A tryptophan on one of the target's helices marks the site considered here, with alanine and valine side chains beside it and strands and loops completing the surface. The target is a DUF4440 domain-containing protein from Chitinophaga, possibly a single domain of it, and the binder is a 118-residue nanobody. All structures and binding outcomes described here come from computational prediction, and none has been measured.

Target sequence: MNLTATASSMIIDFHVDIAKWFRADESLSKDQLLQYFSADFHMEGPGGNTMGLSELAAWLPVAQGSRPDIVITIDKLEVFSTFHHTLAYYEEKQEMKDKTTVRRSSAVFRMEDGKLKWWQLKEEWI

Starting nanobody sequence: QVQLVESGGGLVQPGGSLRLSCVDSRSNSLILAINWYRQAPGKERELVAALLLFFEPDYADSVKGRFTISRDNAKNTVYLQMRDLKPEDTAVYYCNLVTFSNPNGGPWGQGTQVTVSS

In silico complex, binder last:
């Protein structure tokens, strides 16, 4: 298994899925989004707020449909694996009808029960 | 029991500034979304500022560049900074907080009156 290729695909696929969620695509469920993440998931978002999986699960319904015109582009994706973890760095551009934002992300993935999971994430505005 | 308390309103001259506060006395839970509304006499309640966690704030065109949402996580308090106030900004202002412990975001507080008059 090529863990760097797997993490790269997860990052791209998740951002396709979360964009659908922000657009209120009814074909996607909250549980499908949560399956990307470890039960021990922890993140620090732009602005310094932190959350684990329970808070993310509560945030998803609030975010659903919130950005009906959103387009998300991943750029500058770099991924490397260690013996224990897969590390990623990327930029996320979010484009809406009247605004564009960019954030920089640092992510850590780990294997859990034969599946690669998002374990840690830090995002910051750029 | 009062759950959301808006404060900081008052009478101010055109061009003046006020900072509104919104406090959720029920818990110190993570705020997921912040919405500020206003309602002038005889008008419908309108959204003037919104902040979904992890996104940049959104503002109504009528207040963009003059109003700013902010928060103090240590106090679990949310602010609406209003600058360059105009008579058209006269209204009762309400906050709505969606939190981890109260994901439905209700109920409304009593609001705080802002009056802009010379």
């Amino acid at each position: 298994m090529n863990l760097t290729a797997t993490a790269s695909s997860m990052i791209i696929d998740f951002h396709v899925d979360i964009a659908k969620w922000f657009r209120a695509d009814e074909s996607l469920s909250k549980d499908q989004l949560l399956q990307y993440f470890s039960a021990d998931f922890h993140m620090e978002g732009p602005g310094g707020n932190t959350m684990g999986l329970s808070e993310l699960a509560a945030w998803l319904p609030v975010a659903q449909g919130s950005r009906p015109d959103i387009v998300i582009t991943i750029d500058k994706l770099e991924v490397f694996s260690t013996f224990h973890h897969t590390l990623a760095y990327y930029e996320e551009k979010q484009e809406m009808k009247d605004k564009t934002t960019v954030r920089r992300s640092s992510a850590v993935f780990r294997m859990e029960d034969g599946k690669l999971k998002w374990w840690q994430l830090k995002e910051e505005w750029i | 029991q009062v759950q959301l308390v808006e404060s900081g309103g008052g009478l101010v001259q055109p061009g003046g500034s006020l900072r509104l506060s919104c406090v959720d006395s029920r818990s110190n839970s993570l705020i997921l979304a912040i919405n500020w509304y206003r309602q002038a006499p005889g008008k419908e309640r309108e959204l003037v500022a919104a902040l979904l966690l992890f996104f940049e704030p959104d503002y109504a065109d009528s207040v963009k560049g003059r109003f700013t949402i902010s928060r103090d996580n240590a106090k679990n308090t949310v602010y609406l900074q209003m600058r360059d106030l105009k008579p058209e900004d006269t209204a009762v202002y309400y906050c709505n907080l969606v939190t981890f412990s109260n994901p439905n975001g209700g109920p409304w507080g009593q609001g705080t009156q802002v009056t802009v008059s010379s």

Residues are numbered sequentially along each chain, without an antibody numbering scheme. In the starting model, the target's tryptophan, Trp59, meets the binder's Leu32 from CDR1 and Leu53, Phe54 and Phe55 from CDR2, while Phe100 of CDR3 lies against the same helix. Each design makes one edit to the incumbent, the best design so far, and is compared with it.

The first design puts glutamine in place of Phe55 in CDR2 and is predicted to improve binding. The phenylalanine lay against the target's Phe22, Trp59 and Arg67, whereas glutamine keeps only Phe22. Next door, the binder's Phe54 exchanges its contact with Trp59 for one with the target's Asn49. Lost packing does not explain a gain, but a polar amide may be better suited than a ring to a spot bordered by charged Arg67. This design becomes the incumbent.

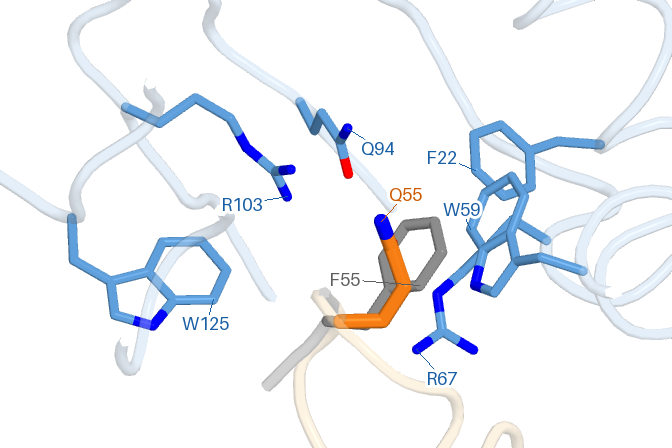
Glutamine in place of Phe55 near the target's Phe22, Trp59 and Arg67, with the old side chain in gray, the new one in orange and target residues in blue. Throughout, dashed lines are the polar contacts of just the one model drawn; the discussion ignores those that don't recur across predictions.

Valine in place of Leu30, in CDR1, is predicted to impair binding. Leucine spans the target's Asn49, on a strand, and Glu55, on the helix, while valine reaches only Glu55. Both side chains are hydrophobic, so the cost probably comes from valine being one carbon shorter. Leu30 stays.

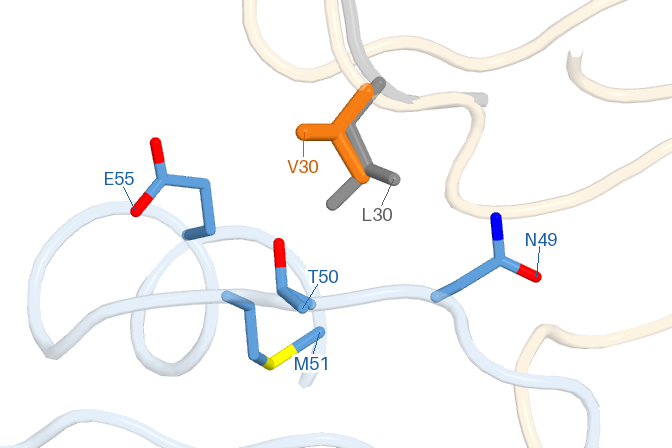
Valine in place of Leu30, with the target's Asn49, Met51 and Glu55.

With leucine in place of Gln55, predicted binding is reduced. Leucine keeps the contact with the target's Phe22 and adds one with Arg67, so again more packing at this position brings no benefit. The two side chains are similar in size, which points to the polar end of glutamine as the useful feature.

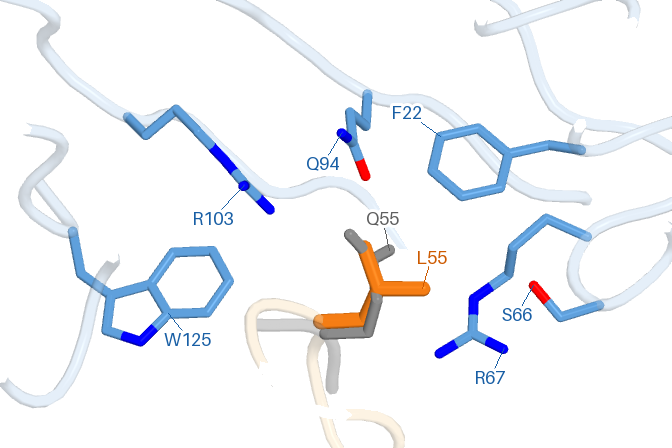
Leucine in place of Gln55, with the target's Phe22, Arg67 and Gln94.

Leucine in place of Glu56, one step along CDR2, is predicted to be neutral. Either residue lies against the target's Lys99 and Thr101 and forms a backbone hydrogen bond to Arg67, to which the binder's Gln55 now also bonds. The glutamate's charge appears dispensable despite the basic residues nearby, as would be expected if the position works largely through its main chain. The incumbent is unchanged.

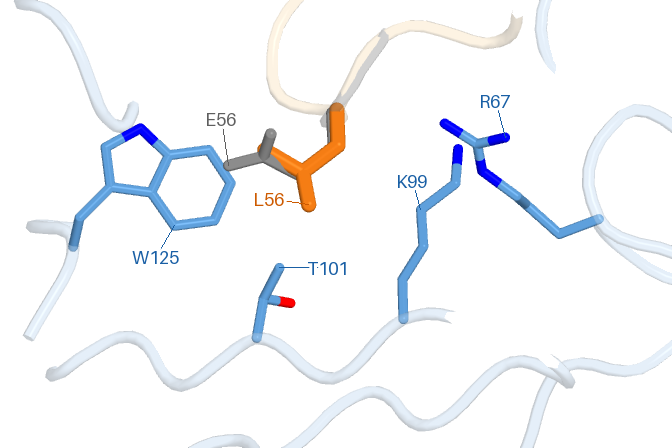
Leucine in place of Glu56, with the target's Arg67, Lys99 and Thr101.

Lysine in place of Phe54 in CDR2 is predicted to destabilize the complex severely. The phenylalanine covers the target's Met43, Gly45, Pro46, Asn49 and Met51, and its backbone forms a hydrogen bond to Arg103. The lysine variant cannot be placed reliably on the target, so its contacts are unknown. Plausibly, a flexible, charged chain is a poor substitute for a flat ring on this mostly nonpolar patch, particularly near an arginine.

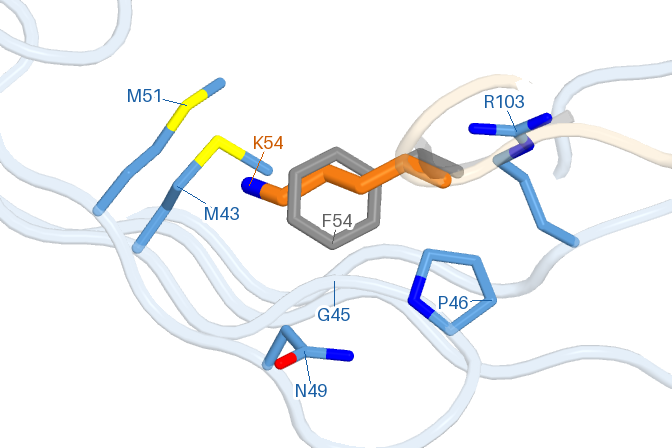
Lysine in place of Phe54, laid onto the earlier design's pose, with the target's Met43, Pro46, Met51 and Arg103.

The next design has serine in place of Phe100 in CDR3, and predicted binding is essentially unchanged. The ring rested on the target's Ser54, Glu55 and Ala58, whereas serine only grazes Ala58. That so much contact can go at no evident cost suggests that a purely hydrophobic ring gains little from this partly polar stretch of helix. The edit is not kept.

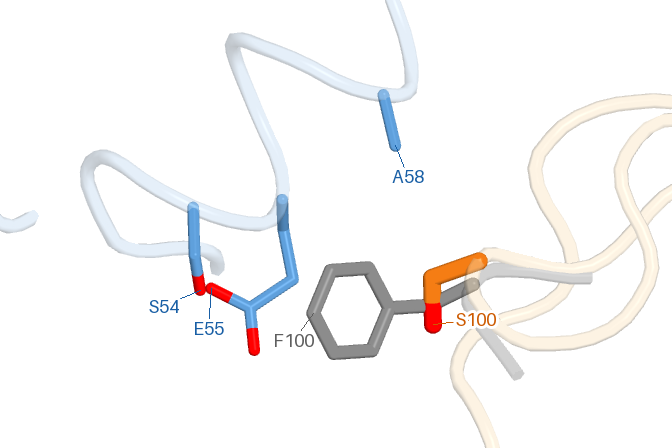
Serine in place of Phe100, with the target's Ser54, Glu55 and Ala58.

Tyrosine in place of the same Phe100 gives a predicted gain. It touches the same target residues, Ser54, Glu55 and Ala58, and no new hydrogen bond appears, so the contacts alone do not account for the result. The added hydroxyl may make the ring a better match for polar surroundings while preserving the packing that serine gave up. Tyr100 joins Gln55 in the incumbent.

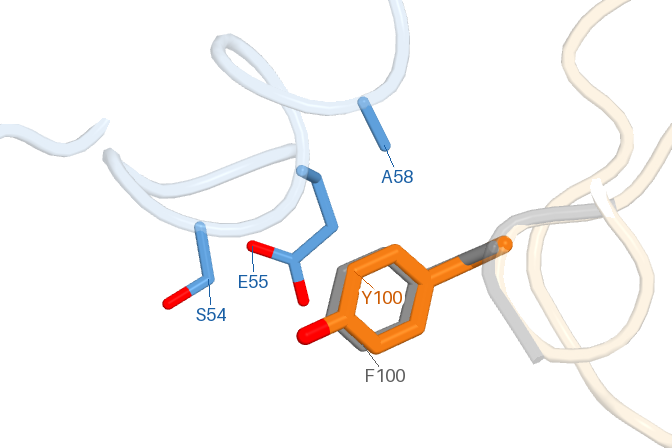
Tyrosine in place of Phe100, with the target's Ser54, Glu55 and Ala58.

Phenylalanine in place of Leu32, in CDR1, is predicted to be strongly deleterious. Leucine sits against the target's Ala58, Trp59 and Val62, and the ring keeps these contacts while extending to Glu55. Elsewhere, the binder's Gln55 gains a hydrogen bond to Arg67, and framework Asn73 loses its bond to the target's Asn49. The larger side chain may fit the helix only by shifting the nanobody, in which case its extra contact reflects crowding. Leu32 is retained.

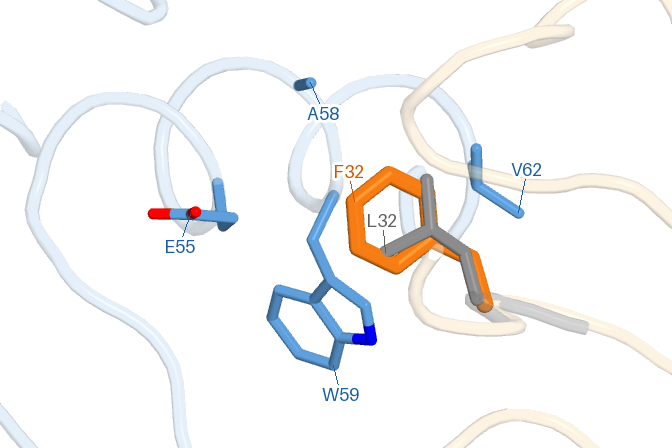
Phenylalanine in place of Leu32, with the target's Glu55, Ala58, Trp59 and Val62.

Arginine in place of Ser101, in CDR3, leaves predicted binding about the same. Neither residue makes a persistent contact with the target. Although this position directly follows the binder's Tyr100, it seems to lie outside the interface, where added length and charge have little to act on. The incumbent keeps its serine.

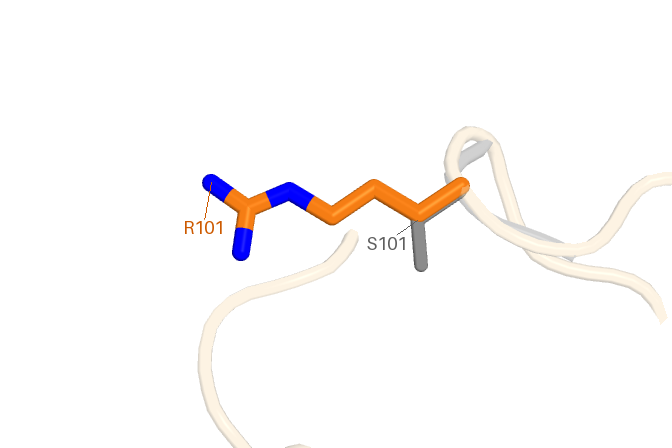
Arginine in place of Ser101, with no target residue close enough to be drawn.

Proline in place of Leu30 brings a large predicted loss. It gives up the target's Asn49 and only brushes Glu55, and the binder's Leu32 also loses contact with the target's Val62. Like valine, proline lacks the reach of leucine, but it also constrains the backbone, which may disturb CDR1 and explain the heavier penalty. The hydrogen bond from the binder's Gln55 to Arg67 appears here too, evidently without compensating.

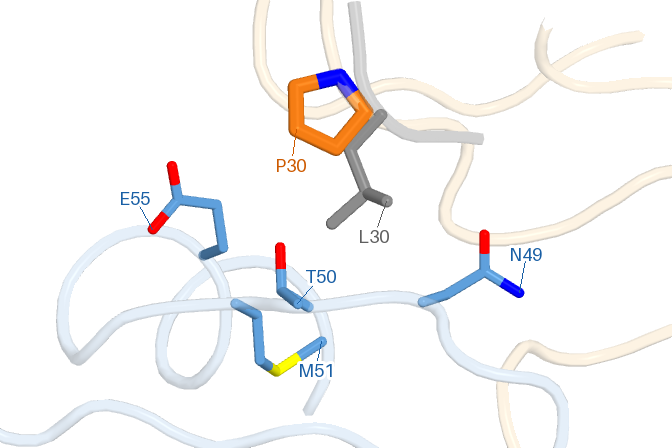
Proline in place of Leu30, with the target's Asn49, Met51 and Glu55.

Phenylalanine in place of Gln55, which restores the starting residue now that Tyr100 is present, is predicted to impair binding. The ring again touches the target's Trp59 and Arg67 as well as Phe22. Around it, the binder's Phe54 regains Trp59 while Leu52 loses it, and the framework hydrogen bond to the target's Asn49 passes from Asn73 to Arg71. The preference for glutamine thus holds with either aromatic residue at binder position 100, and Gln55 stays.

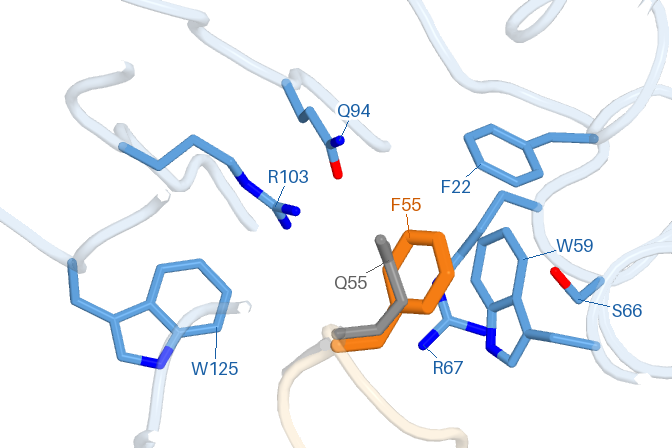
Phenylalanine in place of Gln55, with the target's Phe22, Trp59, Arg67 and Gln94.

With glutamine in place of Phe54, the design is predicted to destabilize the complex. Glutamine preserves the backbone hydrogen bond to the target's Arg103 and still touches Pro46 and Met51, but it leaves Met43, Gly45 and Asn49. The binder's Leu53 picks up a contact with Met51. The loss is smaller than with lysine, consistent with a nonpolar patch that favors a broad ring and tolerates a neutral amide better than a positive charge. The substitution favored at binder position 55 therefore does not transfer to its neighbor.

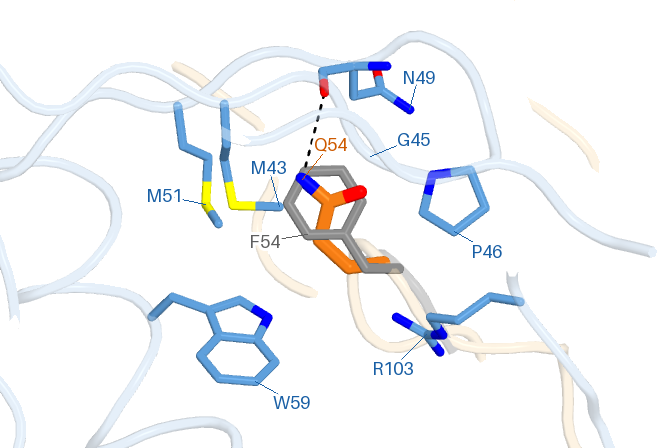
Glutamine in place of Phe54, with the target's Met43, Gly45, Pro46, Asn49 and Met51.

Tyrosine in place of Leu52, in CDR2, is predicted to impair binding severely. Leucine nestles against the target's Trp59, Val62 and Ala63, and with tyrosine the model no longer settles on a dependable arrangement of the two proteins. A likely reason is that a long, rigid ring with a polar tip cannot fit the compact hydrophobic space along the helix. The edit is discarded.

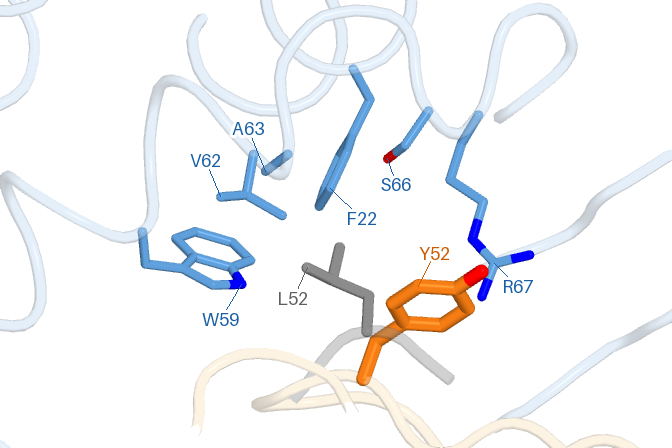
Tyrosine in place of Leu52, with the target's Trp59, Val62 and Ala63.

Phenylalanine in place of Ala33, in CDR1, sharply reduces predicted binding. Alanine makes only glancing contact with the target's Val62. The ring packs against that valine, but the binder's Leu32 loses its own contact with it. The added bulk seems to displace a well-seated neighbor, so the apparent room beside Val62 may not be usable. Ala33 stays.

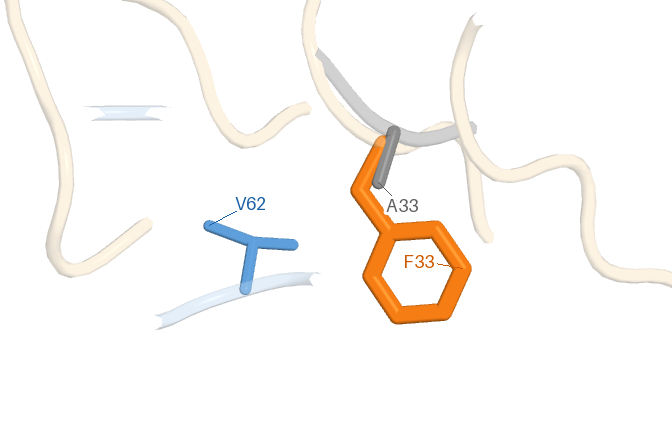
Phenylalanine in place of Ala33, with the target's Val62.

Arginine in place of Tyr100 is predicted to be deleterious. It keeps the target's Ser54 and Ala58 but loses Glu55, and it forms no salt bridge with that glutamate despite the opposite charge. Since serine also lost Glu55 and still matched phenylalanine, that contact is unlikely to be the whole explanation. Tyrosine's combination of a flat ring and a hydroxyl may simply suit the surface best, and it is retained.

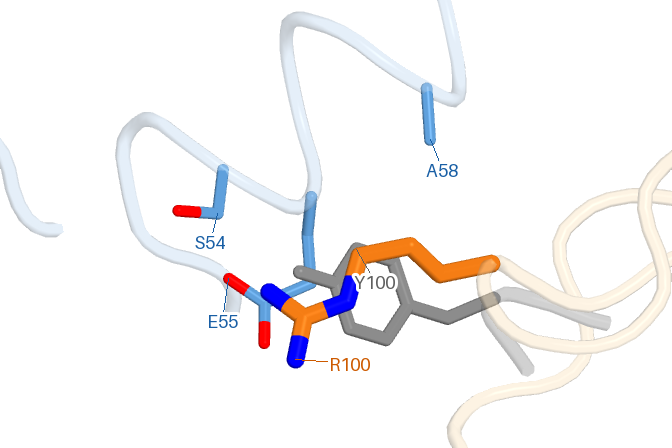
Arginine in place of Tyr100, with the target's Ser54, Glu55 and Ala58.

For alanine in place of Leu32, the outcome is a large predicted loss. No trustworthy model of the complex emerges, but a lone methyl group presumably cannot cover the target's Ala58, Trp59 and Val62 as leucine does. Taken with the phenylalanine design, this suggests a narrow tolerance, with both larger and smaller hydrophobic side chains heavily penalized.

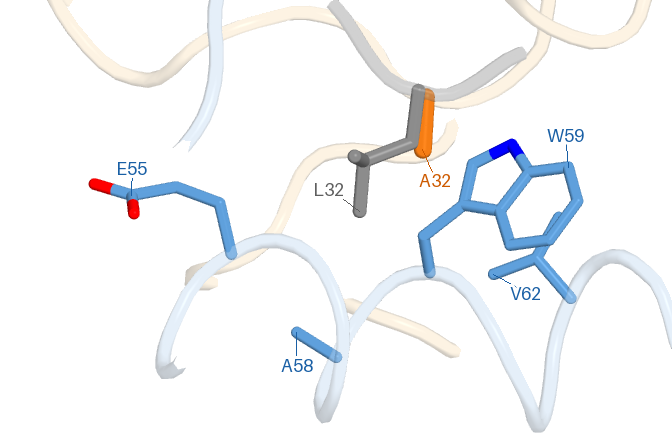
Alanine in place of Leu32, with the target's Ala58, Trp59 and Val62.

Proline in place of Glu56 is predicted to stabilize the complex. In the incumbent, the glutamate touches the target's Thr101 and Trp125. Proline gives up Trp125 but packs against Arg67, Met96, Lys99 and Thr101, and the backbone hydrogen bond to Arg67 survives. The binder's Gln55 also gains hydrogen bonds to the target's Arg67 and Gln94. Because leucine here was neutral, removing the charge or adding hydrophobicity is probably not enough. Proline, directly before the binder's Pro57, may instead hold CDR2 in a shape that presents both its backbone and Gln55 well. This design becomes the incumbent.

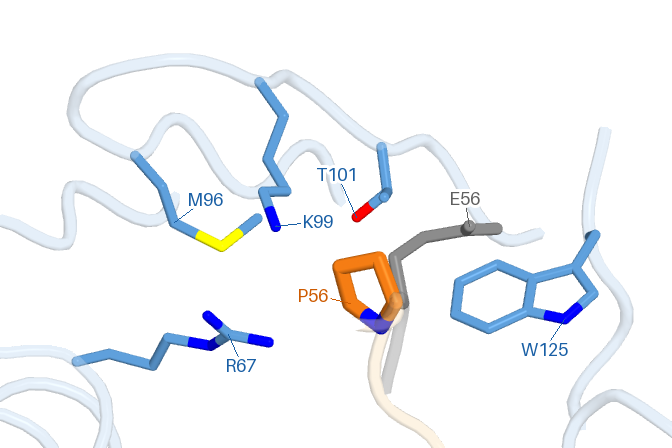
Proline in place of Glu56, with the target's Arg67, Met96, Lys99, Thr101 and Trp125.

Histidine in place of Leu52 is predicted to be strongly deleterious. As with tyrosine, the nanobody cannot be positioned with confidence, leaving no new contacts to compare with those of leucine on the target's Trp59, Val62 and Ala63. Histidine is smaller than tyrosine, so size alone is an unlikely cause. Both are flat rings bearing polar atoms, where the site appears to need a branched aliphatic group. Leu52 is kept.

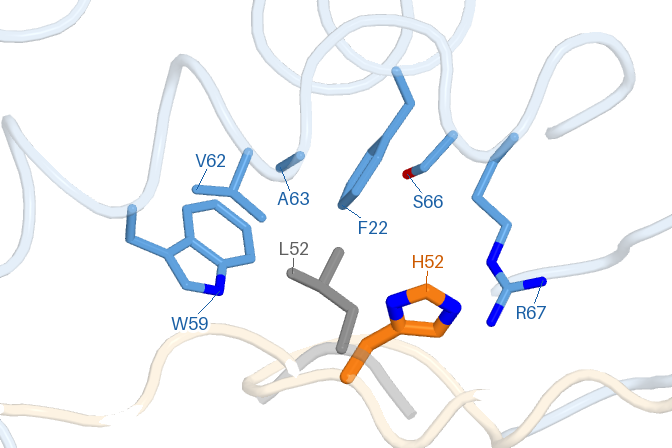
Histidine in place of Leu52, laid onto the earlier design's pose, with the target's Trp59, Val62 and Ala63.

The best design overall carries glutamine in place of Phe55, proline in place of Glu56 and tyrosine in place of Phe100. Its interface is modelled with confidence, and its predicted binding is greatly improved over that of the starting nanobody.

Final nanobody sequence: QVQLVESGGGLVQPGGSLRLSCVDSRSNSLILAINWYRQAPGKERELVAALLLFQPPDYADSVKGRFTISRDNAKNTVYLQMRDLKPEDTAVYYCNLVTYSNPNGGPWGQGTQVTVSS

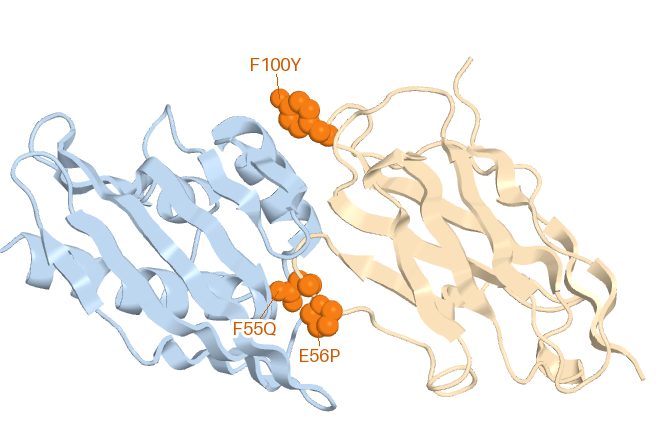
The whole final complex, with the target in pale blue, the binder in pale orange and the side chains that differ from the start as orange spheres.

Against this target, the predictions favor a closely fitted hydrophobic center. The binder's Leu32 and Leu52 carry the interface along the helix around Trp59 and Val62, and a small residue at binder position 33 appears to leave Leu32 room to pack. Binder position 54 favors phenylalanine over the target's Met43, Pro46 and Met51, and position 30 favors a side chain with leucine's reach between Asn49 and Glu55. The binder's Leu53 packing on Trp59, its Pro57 backbone bond to Lys99, and its salt bridges from Asp58 to Arg67 and Lys99 and from Lys64 to Asp98 also feature in the final model, although none was tested by an edit.

Around that center, the predictions favor glutamine at binder position 55 beside the target's Arg67 and Gln94, proline at 56 against Met96 and Thr101, and tyrosine at 100 over Ser54, Glu55 and Ala58. They disfavor rings at binder positions 32, 33 and 52, shorter side chains at 30 and 32, polar or charged ones at 54, leucine or phenylalanine at 55, and arginine at 100. Additional contact is a poor guide on this surface, where predicted binding seems to depend more on matching the size and polarity of each side chain to its surroundings.